# Nanobody swaps against a Stenotrophomonas RelE/ParE family toxin

The target, a type II toxin-antitoxin system toxin or possibly one domain of it: MIHDFAYGVGVKIYQVRITASAQGQLDAWEFEHSQKFDWSAADAYIDDFVEDARTLSDNPLRGTLVTVGGNVFRQITGLRTLCRISYDVDEDCAYVDVLDFRRASK

The starting nanobody (VHH): QVQLQESGGGLVQAGGSLRLSCAASGSINSIAVFGWYRQAPGKEREFVAAIDGGGITDYADSVKGRFTISRDNAKNTVYLQMNSLKPEDTAVYYCAVDNIGEEYPIYWGQGTQVTVSS

Co-folded model of the target and the binder:
Amino acid sequence: MIHDFAYGVGVKIYQVRITASAQGQLDAWEFEHSQKFDWSAADAYIDDFVEDARTLSDNPLRGTLVTVGGNVFRQITGLRTLCRISYDVDEDCAYVDVLDFRRASK
Amino acid sequence: QVQLQESGGGLVQAGGSLRLSCAASGSINSIAVFGWYRQAPGKEREFVAAIDGGGITDYADSVKGRFTISRDNAKNTVYLQMNSLKPEDTAVYYCAVDNIGEEYPIYWGQGTQVTVSS
């Protein structure tokens, strides 16, 4: 496996992976949204969640550390959706695993 | 408890400018995330611009280069400078805040109408 990041220049780019559970949330919300509007609108709606998650490729350690029952994960607020994104960072392999999206209630 | 009040909306001709303000009352921590969202009649509310506690911003593609979000932490106020306005910018503009570290949901303002005439 070839890692494509630059040591020694202060830039590290992570591969963002959306877990099956988090992808399942997005799929369910896409379907829900398509029933209220249409697939084009649903795609656009989900794109904002994906874009918020993609920002974690850069500086994912910025997220707030959250500890629950001895399990540590990180959390940010997505700027586009205002969703809270929970994720793990593997610094050695340069991966981010998105564990959960929590939509803003209205 | 946080309450948000938008102001600065109104009627403006295409090409004109408006500055929206969002004043927050209550306890806002320094890492809170503020955003502007808009909703036109018959359409879903959409993202416009957001700014986090560190000053990092993001914008919808349709407003990049025309709109600027900023915040004044001393006044707990967030601004949206809207330049080169187009009729398609016509909407109710909502301010929202995620007061990070709270259990409560996102707080939303009541909205301010922006109408851009051609």

The site includes the target's T77–R84 stretch, where a loop carrying L79 and R80 links two strands, along with its R102–A104 segment and helical H33 and F37. At the start, binder V33, Y37, F47, A50 and I106 pack around the loop and target L82, while binder D58 and D98 form salt bridges with target R80 and R84, respectively.

All structures and binding outcomes here are computed, and none has been measured. Each round modifies the incumbent, the best design so far, and is compared with it. Numbering is sequential along each chain, not an antibody scheme.

## Round 1: D52→S and D98→N

Swapping D52→S in CDR2 and D98→N in CDR3 leaves computed binding about level. Binder position 52 only grazes target L79 in either form. Neutral N98 still packs against target T77 but loses the hydrogen bond to it and the salt bridge to target R84, so those bonds appear dispensable here. The starting design stays.

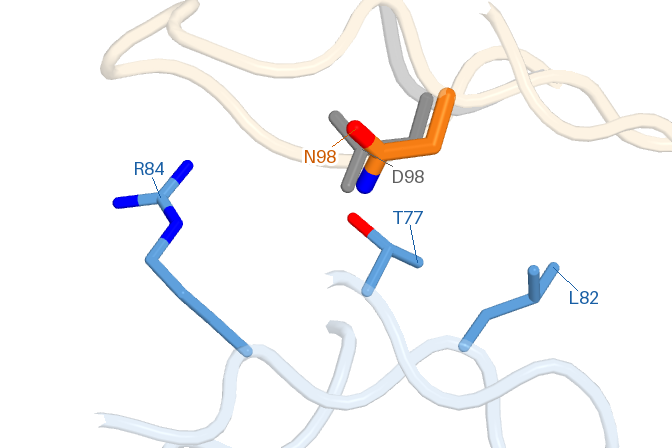
D98→N near target T77, L82 and R84, with the old side chain gray, the new one orange and target residues blue. Throughout, dashed lines are the polar contacts of just the one model drawn; the text follows the consensus of the predictions, so the two can differ.

## Round 2: D58→V and Y104→D

With D58→V in CDR2 and Y104→D in CDR3, predicted binding is essentially unchanged. Valine keeps the packing on target L79 and R80, losing both the R80 salt bridge and a potentially repulsive approach to target D52. Binder Y104 had no stable contact, whereas D104 makes a backbone hydrogen bond to target R84 as binder E102 loses its own. These exchanges may cancel, and neither swap is kept.

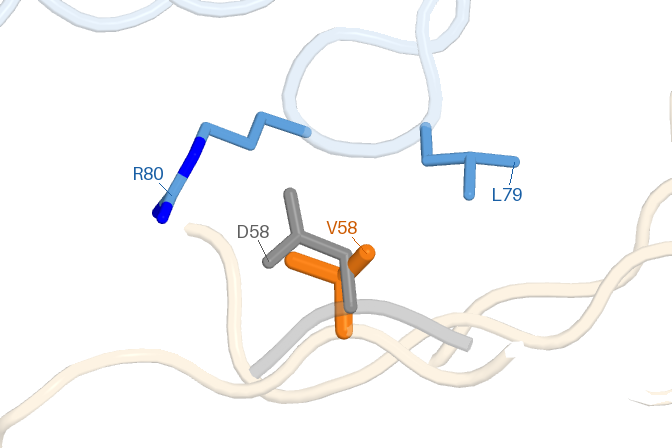
D58→V beside target L79 and R80.

## Round 3: I56→M

The CDR2 swap I56→M is predicted to bind more tightly. Isoleucine only brushed target L79, while the longer, flexible methionine reaches target T55 and R62. Binder Y104 also gains packing on target A104 and a hydrogen bond to the target's R102 backbone, so the benefit may be partly indirect. This design becomes the incumbent.

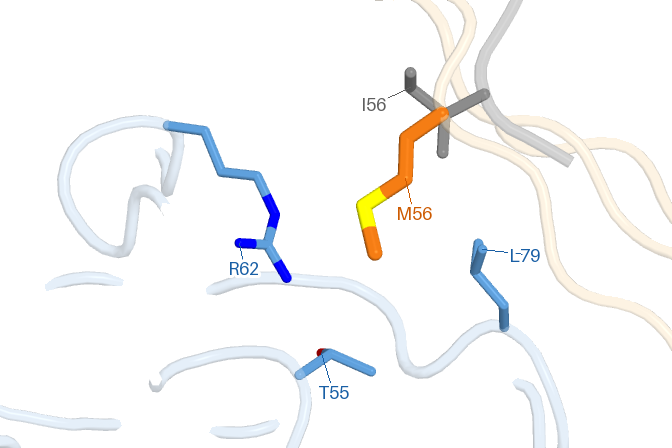
I56→M with target T55, R62 and L79.

## Round 4: I31→L

After I31→L in CDR1, the nanobody is about as likely to bind, by the model. Both isomers make only marginal contact with target T64. Binder Y104 loses its two new contacts without evident cost, and the swap is set aside.

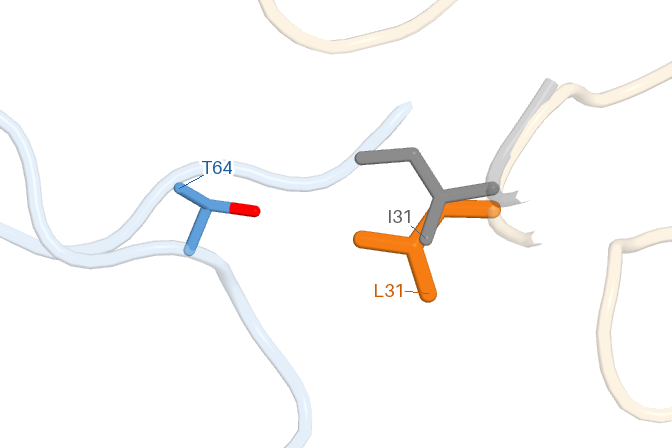
I31→L near target T64.

## Round 5: A50→L and E103→Y

Computed binding goes down sharply with A50→L in CDR2 and E103→Y in CDR3, and the model cannot place the nanobody with confidence. In the incumbent, binder A50 packs against target L79 and binder E103 forms a salt bridge with target R102. Leucine may crowd a snug space, and tyrosine cannot supply the charge, but their effects cannot be separated. Both are discarded.

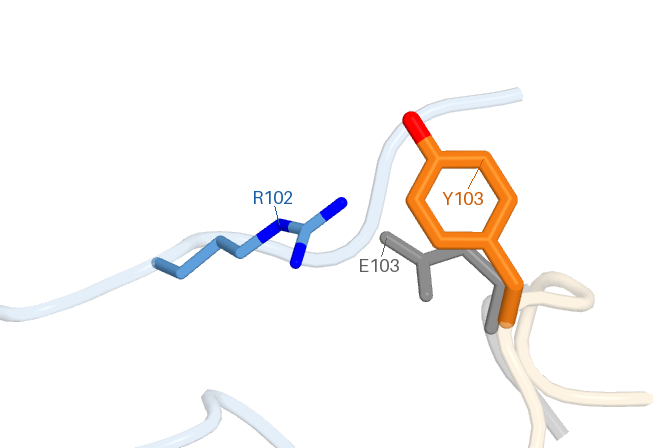
E103→Y near target R102, with the variant overlaid on the earlier design's pose.

## Round 6: P105→F

The design carrying P105→F in CDR3 is predicted to bind much more tightly. Neither residue holds a stable target contact, and the one addition is a hydrogen bond from binder Y37 to the target's R80 backbone. The contacts do little to explain so large a gain, though removing proline's backbone constraint may let CDR3 settle more favorably. F105 joins M56 in the incumbent.

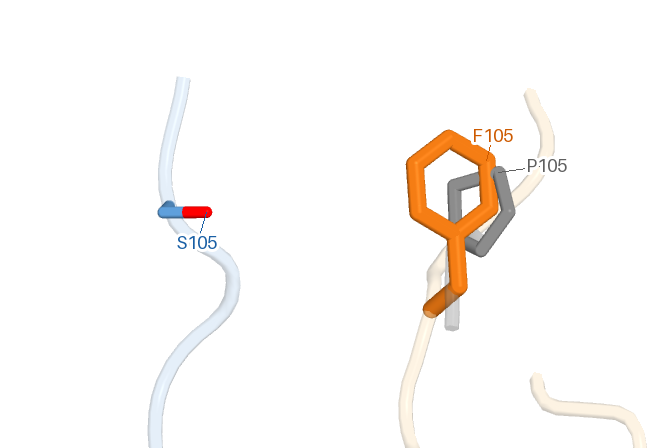
P105→F with target S105.

## Round 7: D98→S and I100→Y

Together, the CDR3 swaps D98→S and I100→Y make the nanobody less likely to bind, by the model. Binder S98 packs on target L82 but gives up aspartate's bonds to target T77 and R84. Binder Y100 leaves target T77 for T64, Q75 and R84, hydrogen-bonding to Q75. Since round 1 tolerated losing the same aspartate bonds, tyrosine's bulk is a plausible culprit, but it is not tested alone. The pair is dropped.

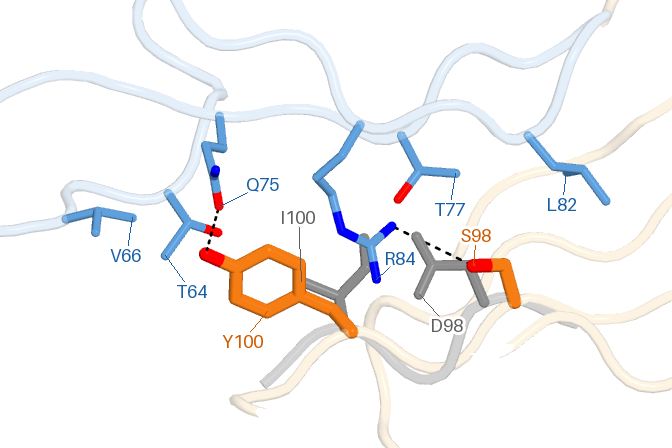
I100→Y and D98→S among target T64, V66, Q75, T77, L82 and R84.

## Round 8: D52→R

Reversing a CDR2 charge with D52→R sends computed binding steeply down. The binder's aspartate scarcely met target L79. Arginine packs against it, but also brings positive charge close to target R62. Binder M56 loses its R62 contact, and binder Y37 loses its hydrogen bonds to the backbone of target L79 and R80. Repulsion and bulk are likely causes, consistent with the tolerance of small, neutral serine in round 1. D52 stays in the binder.

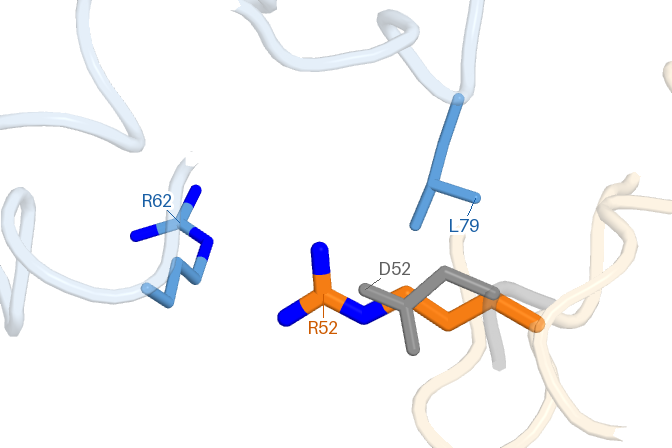
D52→R beside target R62 and L79.

## Round 9: Y104→N

With Y104→N in CDR3, the nanobody is predicted to bind far more weakly. By now, binder Y104 hydrogen-bonds to the backbone of target L82, R102 and A104 and packs against target R84, R102, R103 and A104. Asparagine keeps the R102 bond and packing on R84 and A104, and adds a backbone bond to target S105, but seems too short to span the pocket. Aspartate was tolerated in round 2, before this network had formed. Tyrosine is retained.

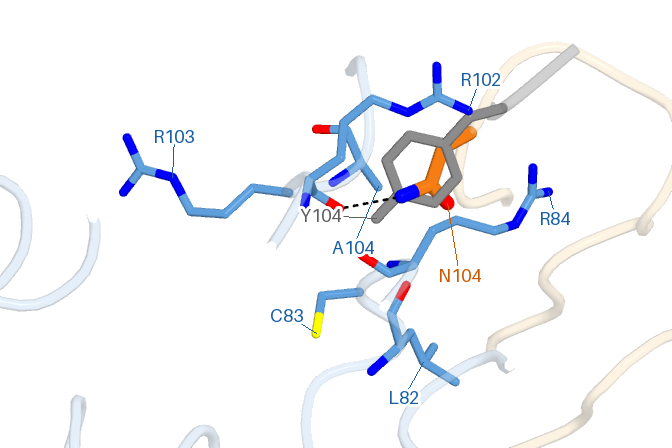
Y104→N among target L82, C83, R84, R102, R103 and A104.

## Round 10: I31→L and I100→G

Computed binding goes up when I31→L in CDR1 is combined with I100→G in CDR3. Binder position 31 remains peripheral to target T64. Glycine gives up isoleucine's packing on target T77 and only skims target R84, whose backbone hydrogen bond passes from binder E102 to G101. Glycine's flexibility may ease that rearrangement. The neutral result for I31→L in round 4 points toward G100, although that test used an earlier incumbent. Both swaps are carried forward.

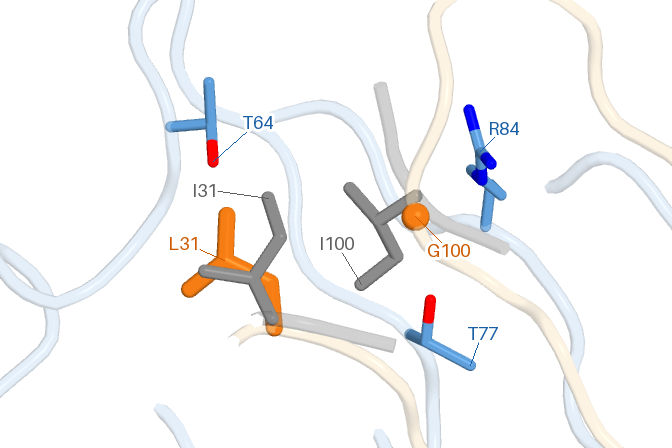
I100→G and I31→L with target T64, T77 and R84.

## Round 11: D58→Y

The CDR2 swap D58→Y leaves the design much less likely to bind, by the model. Tyrosine packs on target L79 but loses both the salt bridge and the packing with target R80, and binder Y37 loses its bond to the R80 backbone. Valine lacked the charge too, yet kept that packing in round 2's neutral pair, so the large ring's poor fit may matter more than the charge. D58 is kept.

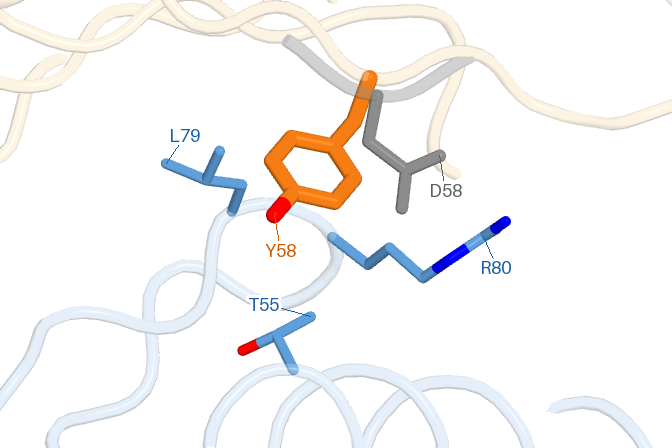
D58→Y near target T55, L79 and R80.

## Round 12: T57→L

Predicted binding holds steady with T57→L in CDR2. Either side chain lies at the fringe of target L79, so the added hydrophobic surface finds little to cover. Binder M56 regains contact with target R62, but the incumbent stands.

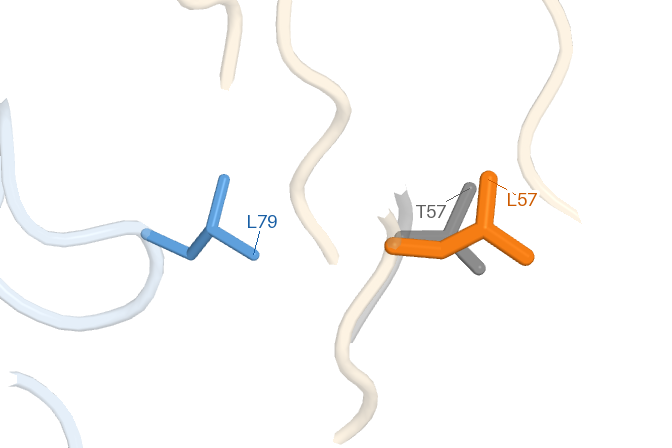
T57→L near target L79.

## Round 13: Y104→R

Computed binding falls heavily with Y104→R in CDR3. Arginine preserves hydrogen bonds to the backbone of target L82 and R102, but loses the bond to target A104 and the packing on target R102 and R103. It also places a positive charge beside target R84. Length evidently cannot substitute for a neutral ring among these arginines, and the swap is rejected.

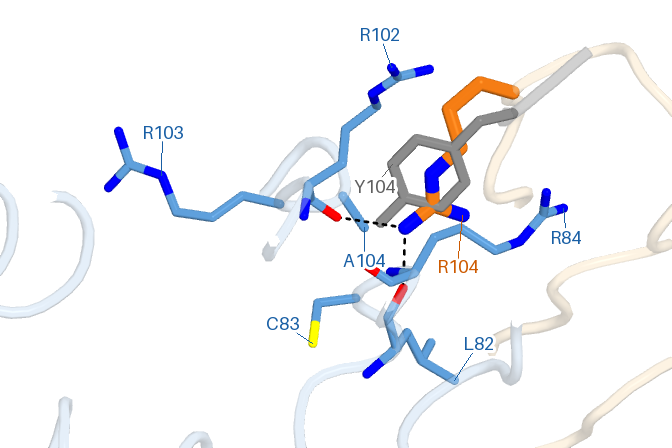
Y104→R among target L82, C83, R84, R102, R103 and A104.

## Round 14: I106→V

The I106→V variant, altered in CDR3, is predicted to bind about as tightly as the incumbent. Valine is one carbon smaller but still packs against target L82 and A104, which appears sufficient. With no gain, I106 remains.

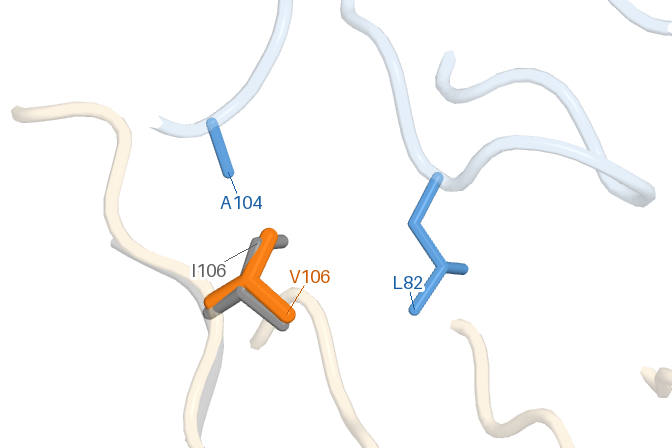
I106→V against target L82 and A104.

## Round 15: Y59→W

Swapping Y59→W in CDR2 makes no appreciable difference to computed binding. Both residues make a backbone hydrogen bond to target R80, which should depend little on the ring they carry. The incumbent keeps Y59.

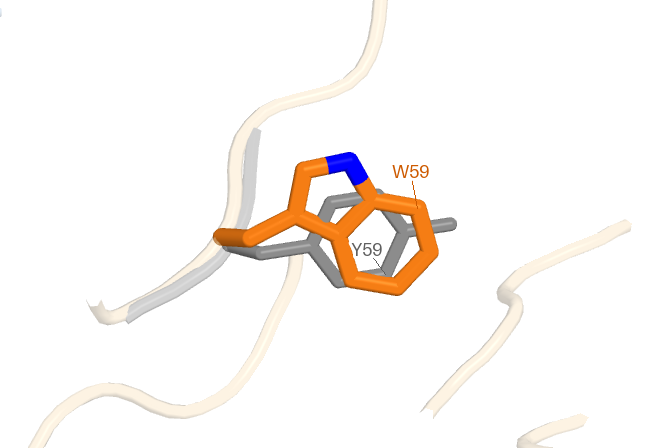
Y59→W, with no target residue near enough to be drawn.

## Round 16: Y104→S

With Y104→S in CDR3, the design is predicted to bind more weakly. Serine packs on target R84 and A104 and makes backbone bonds to target S105, but loses all of tyrosine's hydrogen bonds and its packing on target R102 and R103. The contacts do not explain why this costs less than asparagine or arginine. Y104 stays.

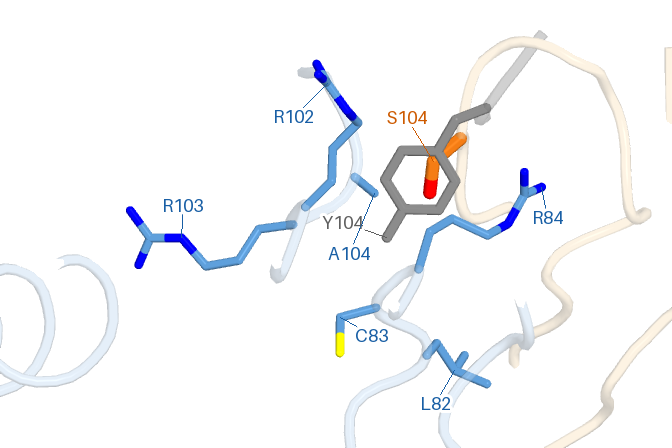
Y104→S among target L82, C83, R84, R102, R103 and A104.

## Round 17: I106→G

The CDR3 swap I106→G makes binding less likely, by the model. Isoleucine's packing on target L82 and A104 dwindles to glancing contact. Binder F105 moves onto target R84, R103 and A104, while binder Y104 loses its R84 packing and its bonds to target L82 and R102. A branched side chain at 106 probably helps hold Y104 in place, and glycine is not adopted.

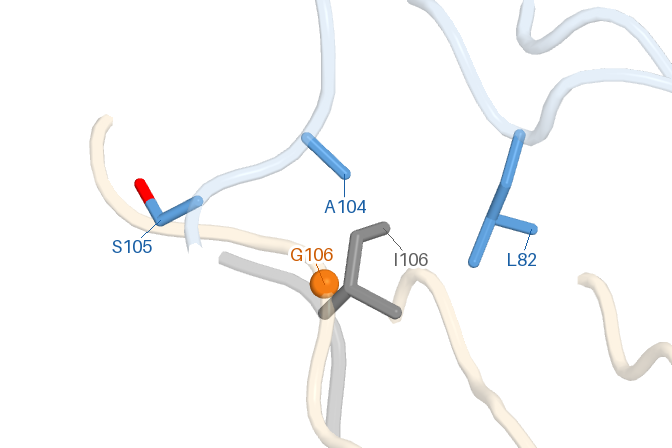
I106→G near target L82, A104 and S105.

## Round 18: G101→R

Computed binding stays much the same after G101→R in CDR3. The backbone hydrogen bond to target R84 persists and the new side chain adds no contact, suggesting that this position works through its main chain. The incumbent is unchanged.

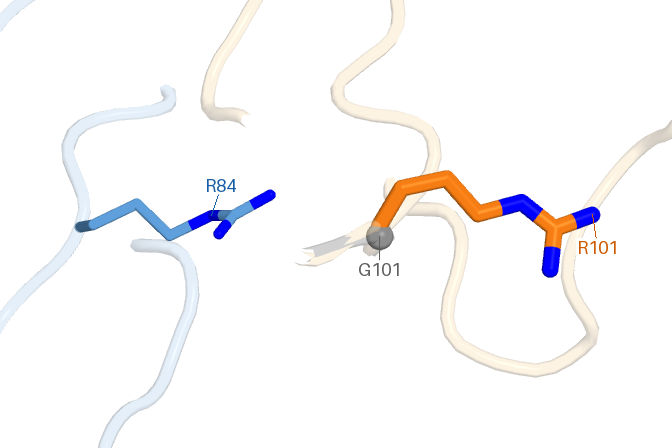
G101→R beside target R84.

## The best design

The round 10 design, carrying I31→L, I56→M, I100→G and P105→F, is the best overall. Its interface is modelled with confidence, and it is predicted to bind much more tightly than the start.

Its sequence: QVQLQESGGGLVQAGGSLRLSCAASGSINSLAVFGWYRQAPGKEREFVAAIDGGGMTDYADSVKGRFTISRDNAKNTVYLQMNSLKPEDTAVYYCAVDNGGEEYFIYWGQGTQVTVSS

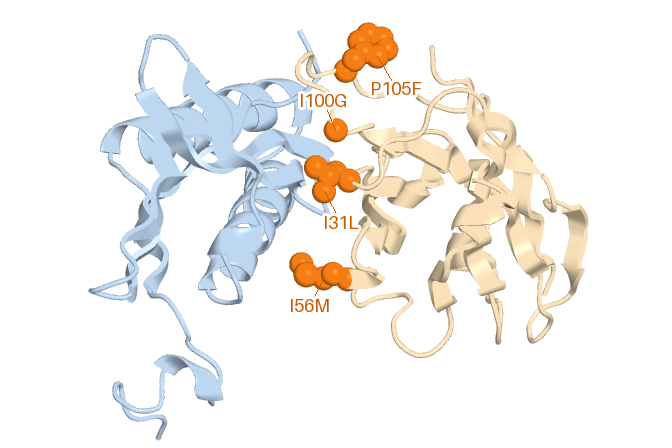
The final complex, with the target pale blue, the binder pale orange and side chains that differ from the start as orange spheres.

## What the target wants

The predictions favor tyrosine at binder position 104, bonding to the target backbone and packing between R84 and R102–A104, with isoleucine or valine at 106 covering target L82. Around the target's L79–L82 stretch, they favor a compact residue at binder 58, where aspartate pairs with target R80, and methionine at 56. Binder V33, Y37, F47 and A50 complete this patch, E44 meets target H33 and F37, and D98 pairs with target R84, though none of these is varied alone.

Within CDR3, the model prefers phenylalanine to proline at 105 and, less certainly, glycine at 100. Binder positions 31, 57, 59 and 101 tolerate the swaps tried. The predictions argue against positive charge at binder 52 or 104, next to target arginines, a large ring at 58, and shrinking the engaged Y104 or stripping 106 of its side chain. They also disfavor the pairings of L50 with Y103 and S98 with Y100.